Designing an antibody against a PadR family regulator

The binder covers a largely acidic surface on a PadR family transcriptional regulator from Bacillota. The patch spans two helical stretches and neighbouring strands, with a few hydrophobic side chains among the charges.

Target sequence: MDGHDARKPNAPCVQGRMAKFMEPCLLLLLRGQRSHGYELMERLGDLGFEGTSSDMATLYRTLRQLEDDGMVLSEWEEGSQGPKKRVYELTEDGLILLENWALVIKENRDRLARFLVKYEQ

The starting antibody Fv: VH: EVQLVESGGGLVRPGRSLRLSCTVSGFPNVVPSISWVRQAPGKGLEWISFIRIEEFGGTKEYAASVKGRFTISRDDSKNIAYLQMNSLKTEDTAVYYCTRVVTGRFSRRIRYRINVWGQGTTVTVSS VL: DIQMTQSPSSLSASVGDRVTITCRTSQDISDYLAWYQQKPGKAPKLLIFDADRLKTGVPSRFSGSGSGTVFTLTISSLQPEDFAAYYCQQTLELPITFGQGTRLEIK

The two are predicted to dock like this:
Amino acid sequence: MDGHDARKPNAPCVQGRMAKFMEPCLLLLLRGQRSHGYELMERLGDLGFEGTSSDMATLYRTLRQLEDDGMVLSEWEEGSQGPKKRVYELTEDGLILLENWALVIKENRDRLARFLVKYEQ
Amino acid sequence: EVQLVESGGGLVRPGRSLRLSCTVSGFPNVVPSISWVRQAPGKGLEWISFIRIEEFGGTKEYAASVKGRFTISRDDSKNIAYLQMNSLKTEDTAVYYCTRVVTGRFSRRIRYRINVWGQGTTVTVSS
Amino acid sequence: DIQMTQSPSSLSASVGDRVTITCRTSQDISDYLAWYQQKPGKAPKLLIFDADRLKTGVPSRFSGSGSGTVFTLTISSLQPEDFAAYYCQQTLELPITFGQGTRLEIK
């Protein structure tokens, strides 16, 4: 079995654009429920993230920036036994930011669809 | 990043009215939760009014010192929050700051953290 | 309403000193406390939120501690640019209330 994952982009600039997609993905996952950072990384797998050490670093940097900007909040998990874990949740402003991201993403989807139509011609 | 710019301050006589504006930029197409905080010359900070982001009820609150005289409002289409100040008194003389308040977790305790401050606009009430 | 009392009201210190400002609250506010710095003629800025969490970009010589009803802001090695007023704020409920402020003067 060869080790190549056909879903992984081969070009550095394409991979860099996936990293910039991290913010709206985190907002989306936090809309539905509070989550730990490691749980968020697992759930990001459905959105194309592989859980590399680079993805984990980007996840925590993004969460820190979102919290600093007031788009998420976090706290230590109450009543937990064993190592304490940080739980994240979306703020009111974070939901509004997500809604704006959804509009932007729809526009980009439409642009990409037009590109592919022309490409297939 | 969210930025706030106040305008509308000036010199007015007691009993007159003045409307302050807070222009919001760097936030998507709605006015976030906004508070007004004032600072009289040489004095500390005094919270005076709050308006919650419209999607979450748009509720308005006032400090006792201004209740009945001041009205907070918003126009989301213009990205502006307003403070209408009626029956002004000399004690209302202050720098007025527009502030963005981080409002909370949906079903949990709300954190009223002031995350962003405008530069302030000066209101002087004197004869 | 939650009353906030800062001590001291003013303070003189030298560059390099360790400075501590205390904020006491009239009721338990858990960790729902923020610290602001205000330089002369400027708007306040957020230094610390949730009692001990440093805002991005704030120098590491600033730290916060406390929970419940007693909180401290500490500057471990005072710098000339730290001349300012400092305010605590409870973030738990409306009405938003502030401490009366601490004016820090450099000797």

Each chain is numbered sequentially, and antibody residues are marked heavy or light. All structures and binding outcomes here are computational estimates, and none has been measured.

At the outset, heavy R52 and R100 form salt bridges with target E92 and D93, while heavy F27, V30, I53 and F56 surround target L95 and I96. Light CDR-L2 meets target E67 and D68. Each design is built on the best design so far and compared with it.

Heavy F56, in CDR-H2, rests against target E92 and L95. Does heavy F56I reduce the predicted affinity?

Prediction: Yes, it reduces it. Isoleucine keeps the E92 contact but loses L95, probably because the shorter, branched side chain cannot cover both. The starting design stays.

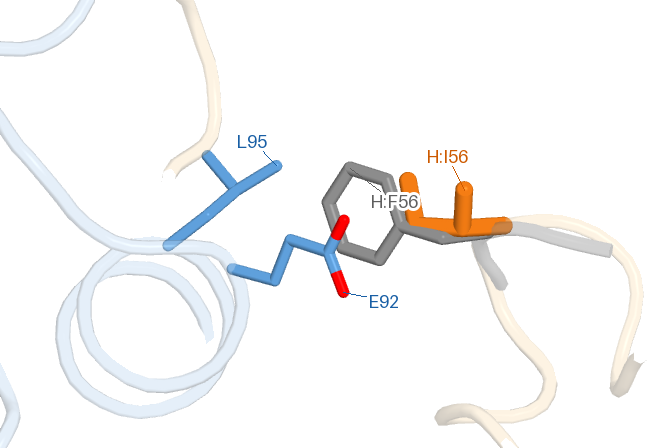
Heavy F56I beside target E92 and L95, with the old side chain gray, the new one orange and target residues blue. In every panel, a dashed line is a polar contact in that particular model; some don't hold up in repeat predictions, and the text doesn't count them.

Heavy R52, in CDR-H2, pairs with target E92, and light L54, in CDR-L2, grazes target R64. With heavy R52D and light L54Y, is binding expected to be more or less avid?

Prediction: Far less avid. No reliable pose emerges, so the new contacts are unknown. Putting a negative charge beside E92 is a plausible cause, though the tyrosine may contribute. Both mutations are dropped.

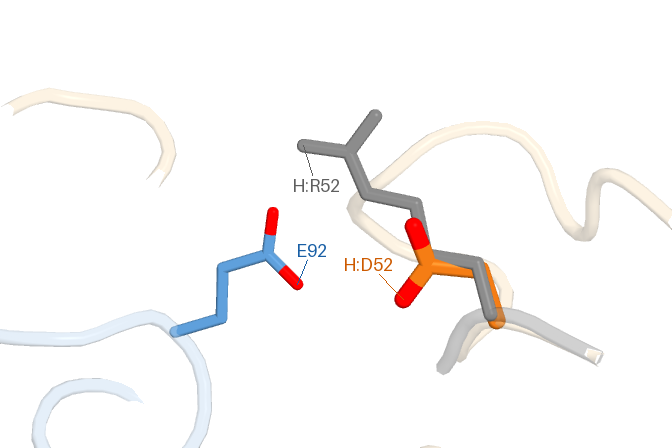
Heavy R52D near target E92, with the variant laid onto the earlier design's pose.

In CDR-H1, heavy P28 touches target N100 and heavy S33 skims target E92, while heavy E55 in CDR-H2 sits near the like charge of target E99. Would you class heavy P28V, S33H and E55K together as affinity-enhancing, affinity-reducing or neutral in the model?

Prediction: About neutral. Heavy V28 reaches target I96 as well as N100, heavy H33 hydrogen-bonds to target E92, and heavy K55 forms a salt bridge with target E99. Heavy I53 loses its E92 contact, but the contacts do not clearly explain why the gains bring no benefit. Nothing is carried forward.

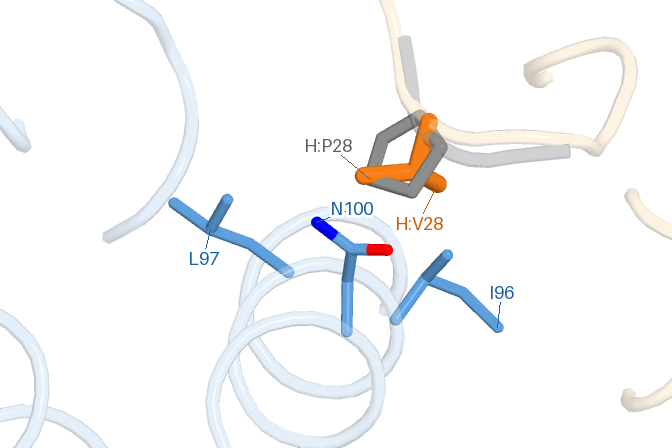
Heavy P28V with target I96, L97 and N100.

Heavy V30, in CDR-H1, leans on target I96, and heavy R52 holds target E92. Do heavy V30P and R52H help or hurt predicted binding?

Prediction: They hurt badly and are discarded. Neither new residue keeps a stable contact, and heavy F27 and I53 also lose target I96. Histidine is shorter than arginine and mostly uncharged, while proline may distort the loop, so either could be responsible.

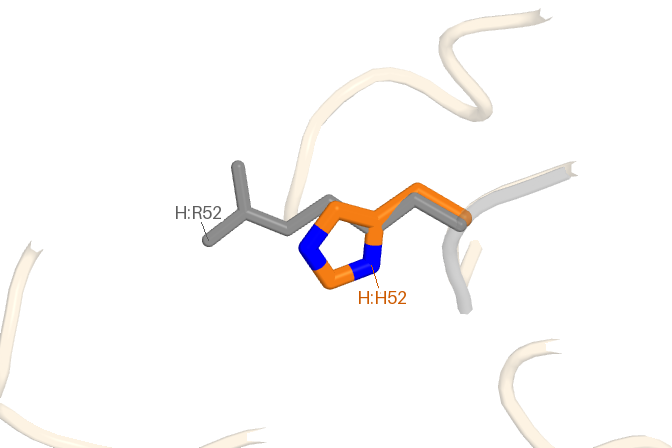
Heavy R52H, with the old binder laid onto the new pose and no target residue near enough to draw.

Heavy F106, in CDR-H3, only brushes target E89 and L90. Does heavy F106I reduce the predicted affinity?

Prediction: No, it raises it. Isoleucine settles against target Q33, heavy R105 gains a contact with target E92, and heavy F56 gains one with target I96. The smaller side chain may let the loop seat better. This becomes the best design so far.

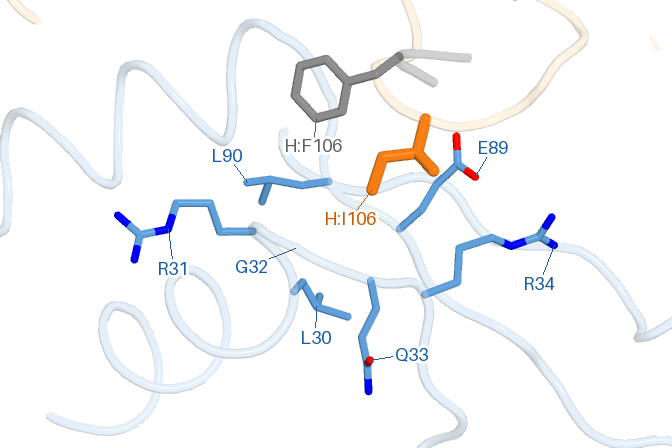
Heavy F106I among target residues including Q33, R34, E89 and L90.

In CDR-H3, heavy V102 now lies against target G70 and T91, heavy I106 touches target Q33, and heavy S107 makes a backbone hydrogen bond to target E89. Should heavy V102W, I106T and S107R give more or less avid binding in the model?

Prediction: Much less avid, with no trustworthy pose. Tryptophan may be too bulky for valine's space, but the other two mutations could matter as much. None is kept.

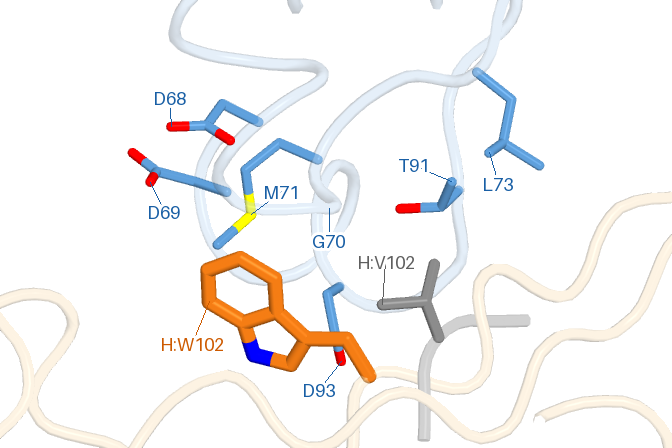
Heavy V102W and the surrounding target residues, including G70, M71, L73 and T91.

Heavy S33 has marginal contact with target E92, heavy R52 forms a salt bridge with it, and framework residue light F49 rests on target E67. Is the combination of heavy S33T, heavy R52N and light F49Y expected to be enhancing, reducing or neutral?

Prediction: Strongly affinity-reducing, so it is set aside. Light Y49 keeps E67 and adds a hydrogen bond to target D68, but heavy T33 and N52 make no lasting contact. Three different replacements of heavy R52 have now accompanied large losses. That suggests its salt bridge matters, although it was never changed alone.

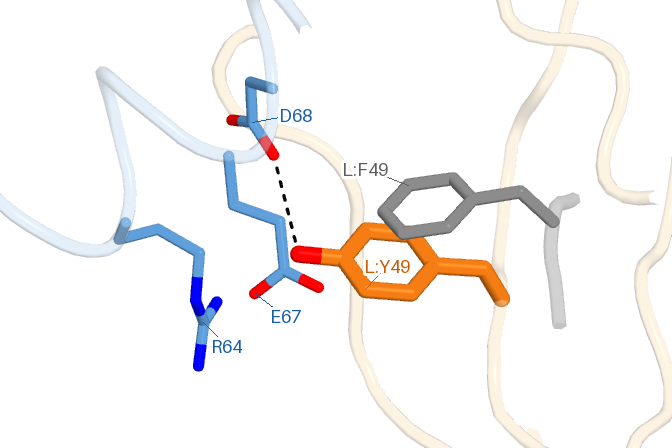
Light F49Y next to target R64, E67 and D68.

Heavy F56 currently touches target E92, L95 and I96. Does heavy F56Y help or hurt predicted binding?

Prediction: It hurts. Tyrosine retains only E92, and new contacts from heavy I106 to target L73, E75 and E89 do not rescue the design. The added hydroxyl may shift the ring off the hydrophobic pair, so an aromatic ring alone seems insufficient. Phenylalanine stays.

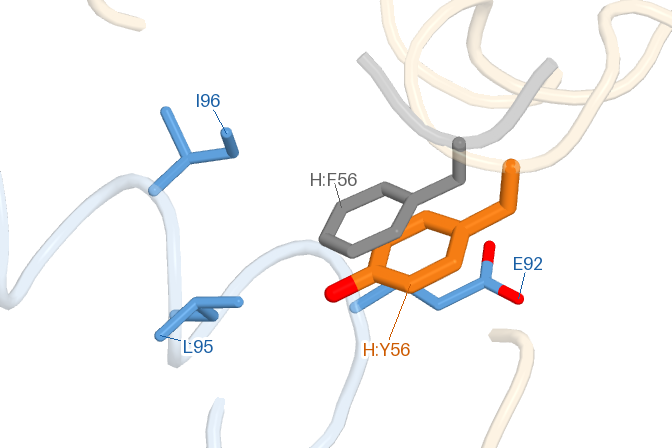
Heavy F56Y with target E92, L95 and I96.

Heavy I53, in CDR-H2, contacts target E92, D93 and I96, and heavy E55 touches target I96 close to the like-charged E99. Heavy T103, in CDR-H3, hydrogen-bonds to target E92, partly backbone to backbone. Do heavy I53L, E55K and T103V reduce the predicted affinity?

Prediction: No, they raise it, and all three are carried forward. Heavy L53 keeps target E92 and I96. Heavy K55 lies along target L95 and I96 and forms a salt bridge with E99. Heavy V103 preserves the backbone bond and packs against target E92. Turning repulsion into attraction is an appealing explanation, but E55K also appeared in a neutral design, so no single mutation earns the credit.

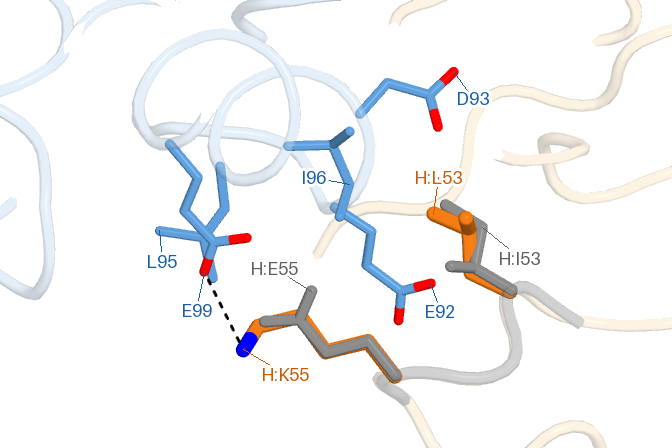
Heavy E55K and I53L facing target E92, D93, L95, I96 and E99.

Heavy R105, in CDR-H3, grazes target L73 and E89. In CDR-L1, light D31 has no stable contact and light Y32 skims target E75. With heavy R105T, light D31N and light Y32F, is binding expected to be more or less avid?

Prediction: About equally avid. Heavy T105 touches target E92, and neither light residue engages the target. These positions seem peripheral, and the best design so far is unchanged.

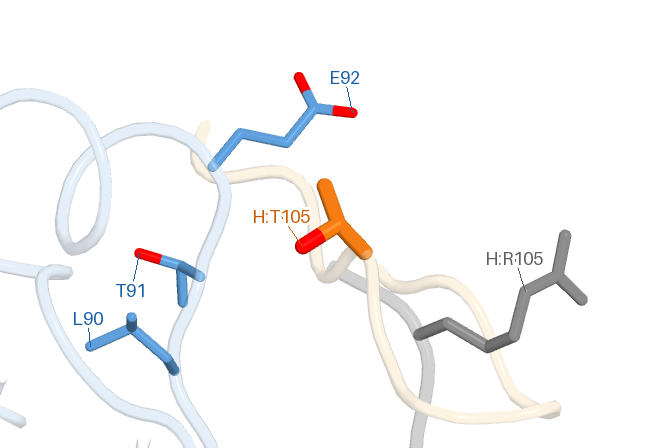
Heavy R105T near target L90, T91 and E92, with the old binder laid onto the new pose.

Heavy F56 covers target E92 and L95, while heavy V103 holds target E92 through packing and a backbone bond. Would the model class heavy F56M with V103F as enhancing, reducing or neutral?

Prediction: Strongly affinity-reducing, and neither is kept. Heavy F103 maintains valine's contacts, but heavy M56 and K55 both lose target L95. This echoes the earlier changes at heavy position 56, though added bulk at 103 may also cost something.

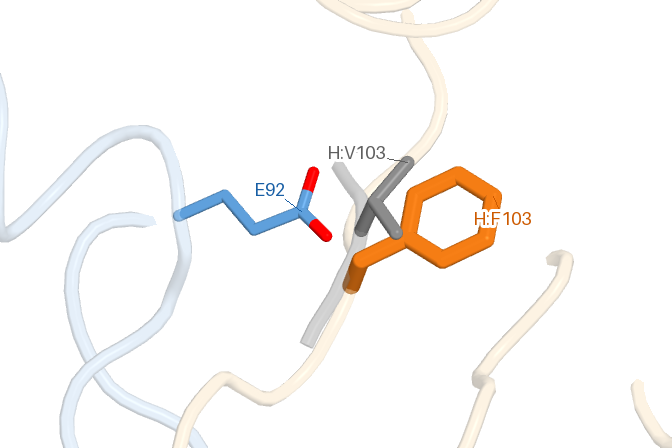
Heavy V103F beside target E92.

Light Y32 makes only glancing contact with target E75. Does light Y32F alone help or hurt predicted binding?

Prediction: Neither. The faint contact disappears with little effect, suggesting that the hydroxyl contributes little. Tyrosine is retained.

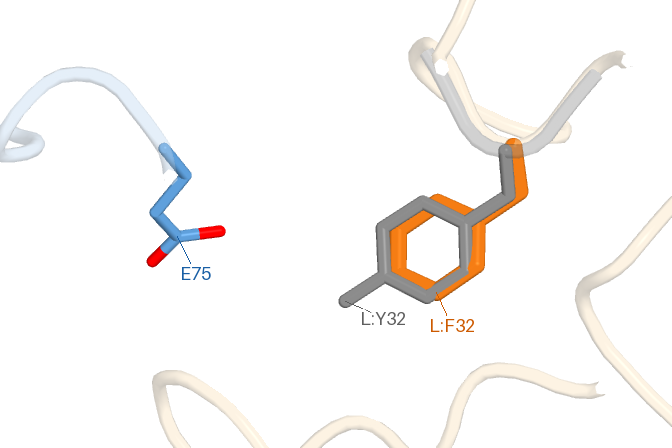
Light Y32F and target E75.

Heavy P32, in CDR-H1, brushes target D93, and heavy F56 rests on target E92 and L95. Heavy R100, in CDR-H3, pairs with target D93 and hydrogen-bonds to the backbone of target D69. Do heavy P32F, F56N and R100K reduce the predicted affinity?

Prediction: Yes, sharply. Heavy F32 still hardly reaches D93, and heavy N56 hydrogen-bonds to E92 but loses L95. Heavy K100 keeps the salt bridge without the D69 bond, plausibly because lysine lacks arginine's branched set of donors. Heavy F27 and P28 also lose contacts. The causes cannot be separated, and all three mutations are dropped.

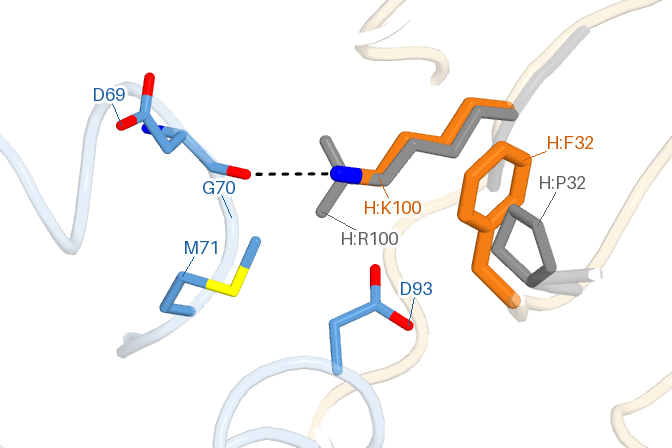
Heavy R100K and P32F with target D69, G70, M71 and D93.

Neither heavy R108, in CDR-H3, nor light D31 holds a stable contact in the best design so far. Are heavy R108G and light D31N expected to make binding more or less avid?

Prediction: More avid, and both are kept. Neither new residue engages the target, although heavy S107 gains a backbone hydrogen bond to target E89 and light K55 loses its salt bridge with target D68. Direct contacts do not explain the gain. Glycine may let the loop bend more favorably, but it was not tested alone.

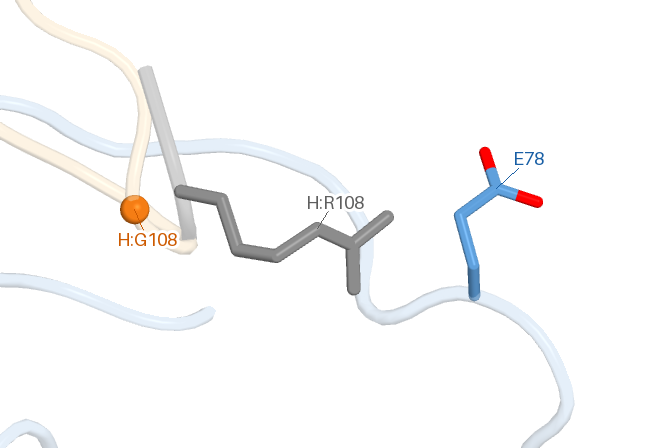
Heavy R108G with target E78.

Heavy S33 sits at the edge of target E92, and light T56, in CDR-L2, hydrogen-bonds to target D68 through both backbone and side chain. Are heavy S33M and light T56S together predicted to be enhancing, reducing or neutral?

Prediction: Strongly affinity-reducing, so both are discarded. Heavy M33 packs against E92, but light S56 loses both bonds to D68. Threonine's methyl group may help orient those bonds, or methionine may crowd the interface.

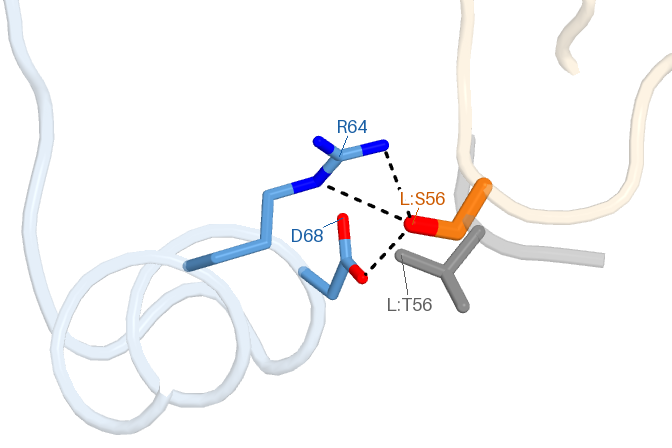
Light T56S near target R64 and D68.

The best design overall carries heavy I53L, E55K, T103V, F106I and R108G, plus light D31N. Its interface is modelled with confidence, and it is predicted to bind far better than the starting antibody.

Its sequence: VH: EVQLVESGGGLVRPGRSLRLSCTVSGFPNVVPSISWVRQAPGKGLEWISFIRLEKFGGTKEYAASVKGRFTISRDDSKNIAYLQMNSLKTEDTAVYYCTRVVVGRISGRIRYRINVWGQGTTVTVSS VL: DIQMTQSPSSLSASVGDRVTITCRTSQDISNYLAWYQQKPGKAPKLLIFDADRLKTGVPSRFSGSGSGTVFTLTISSLQPEDFAAYYCQQTLELPITFGQGTRLEIK

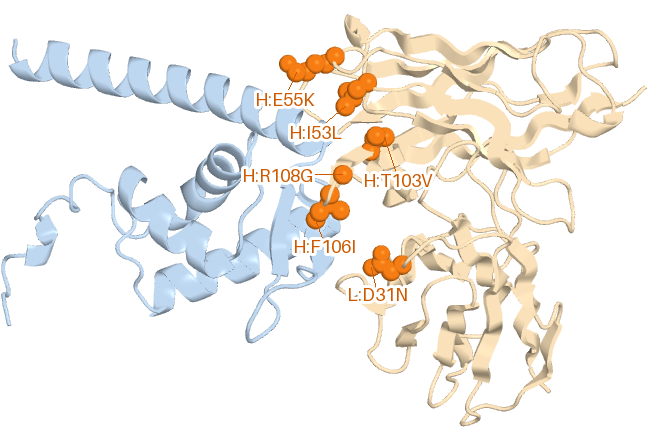
The final complex, with the target pale blue, the binder pale orange and side chains that differ from the start as orange spheres.

What, then, does this target want? The predictions favor positive charges facing its acidic helix: arginines at heavy 52 and 100 for target E92 and D93, and lysine at heavy 55 for target E99. Beside them, they favor hydrophobic cover for target L95 and I96, supplied by heavy F27, P28, L53 and especially F56. Every replacement of that phenylalanine lost L95 and accompanied weaker predicted binding.

In CDR-H3, the predictions favor compact side chains: valines at heavy 102 and 103, isoleucine at 106, which ends up across the target strands around L73 and V87, and possibly glycine at 108. At the other acidic patch, the best design keeps light R53 paired with target E67 and light T56 hydrogen-bonded to target D68. The changes to avoid, though mostly tested in combination, are removing heavy R52, replacing heavy F56, adding bulk at heavy 102 or 103, and giving up the hydrogen bonds of heavy R100 or light T56.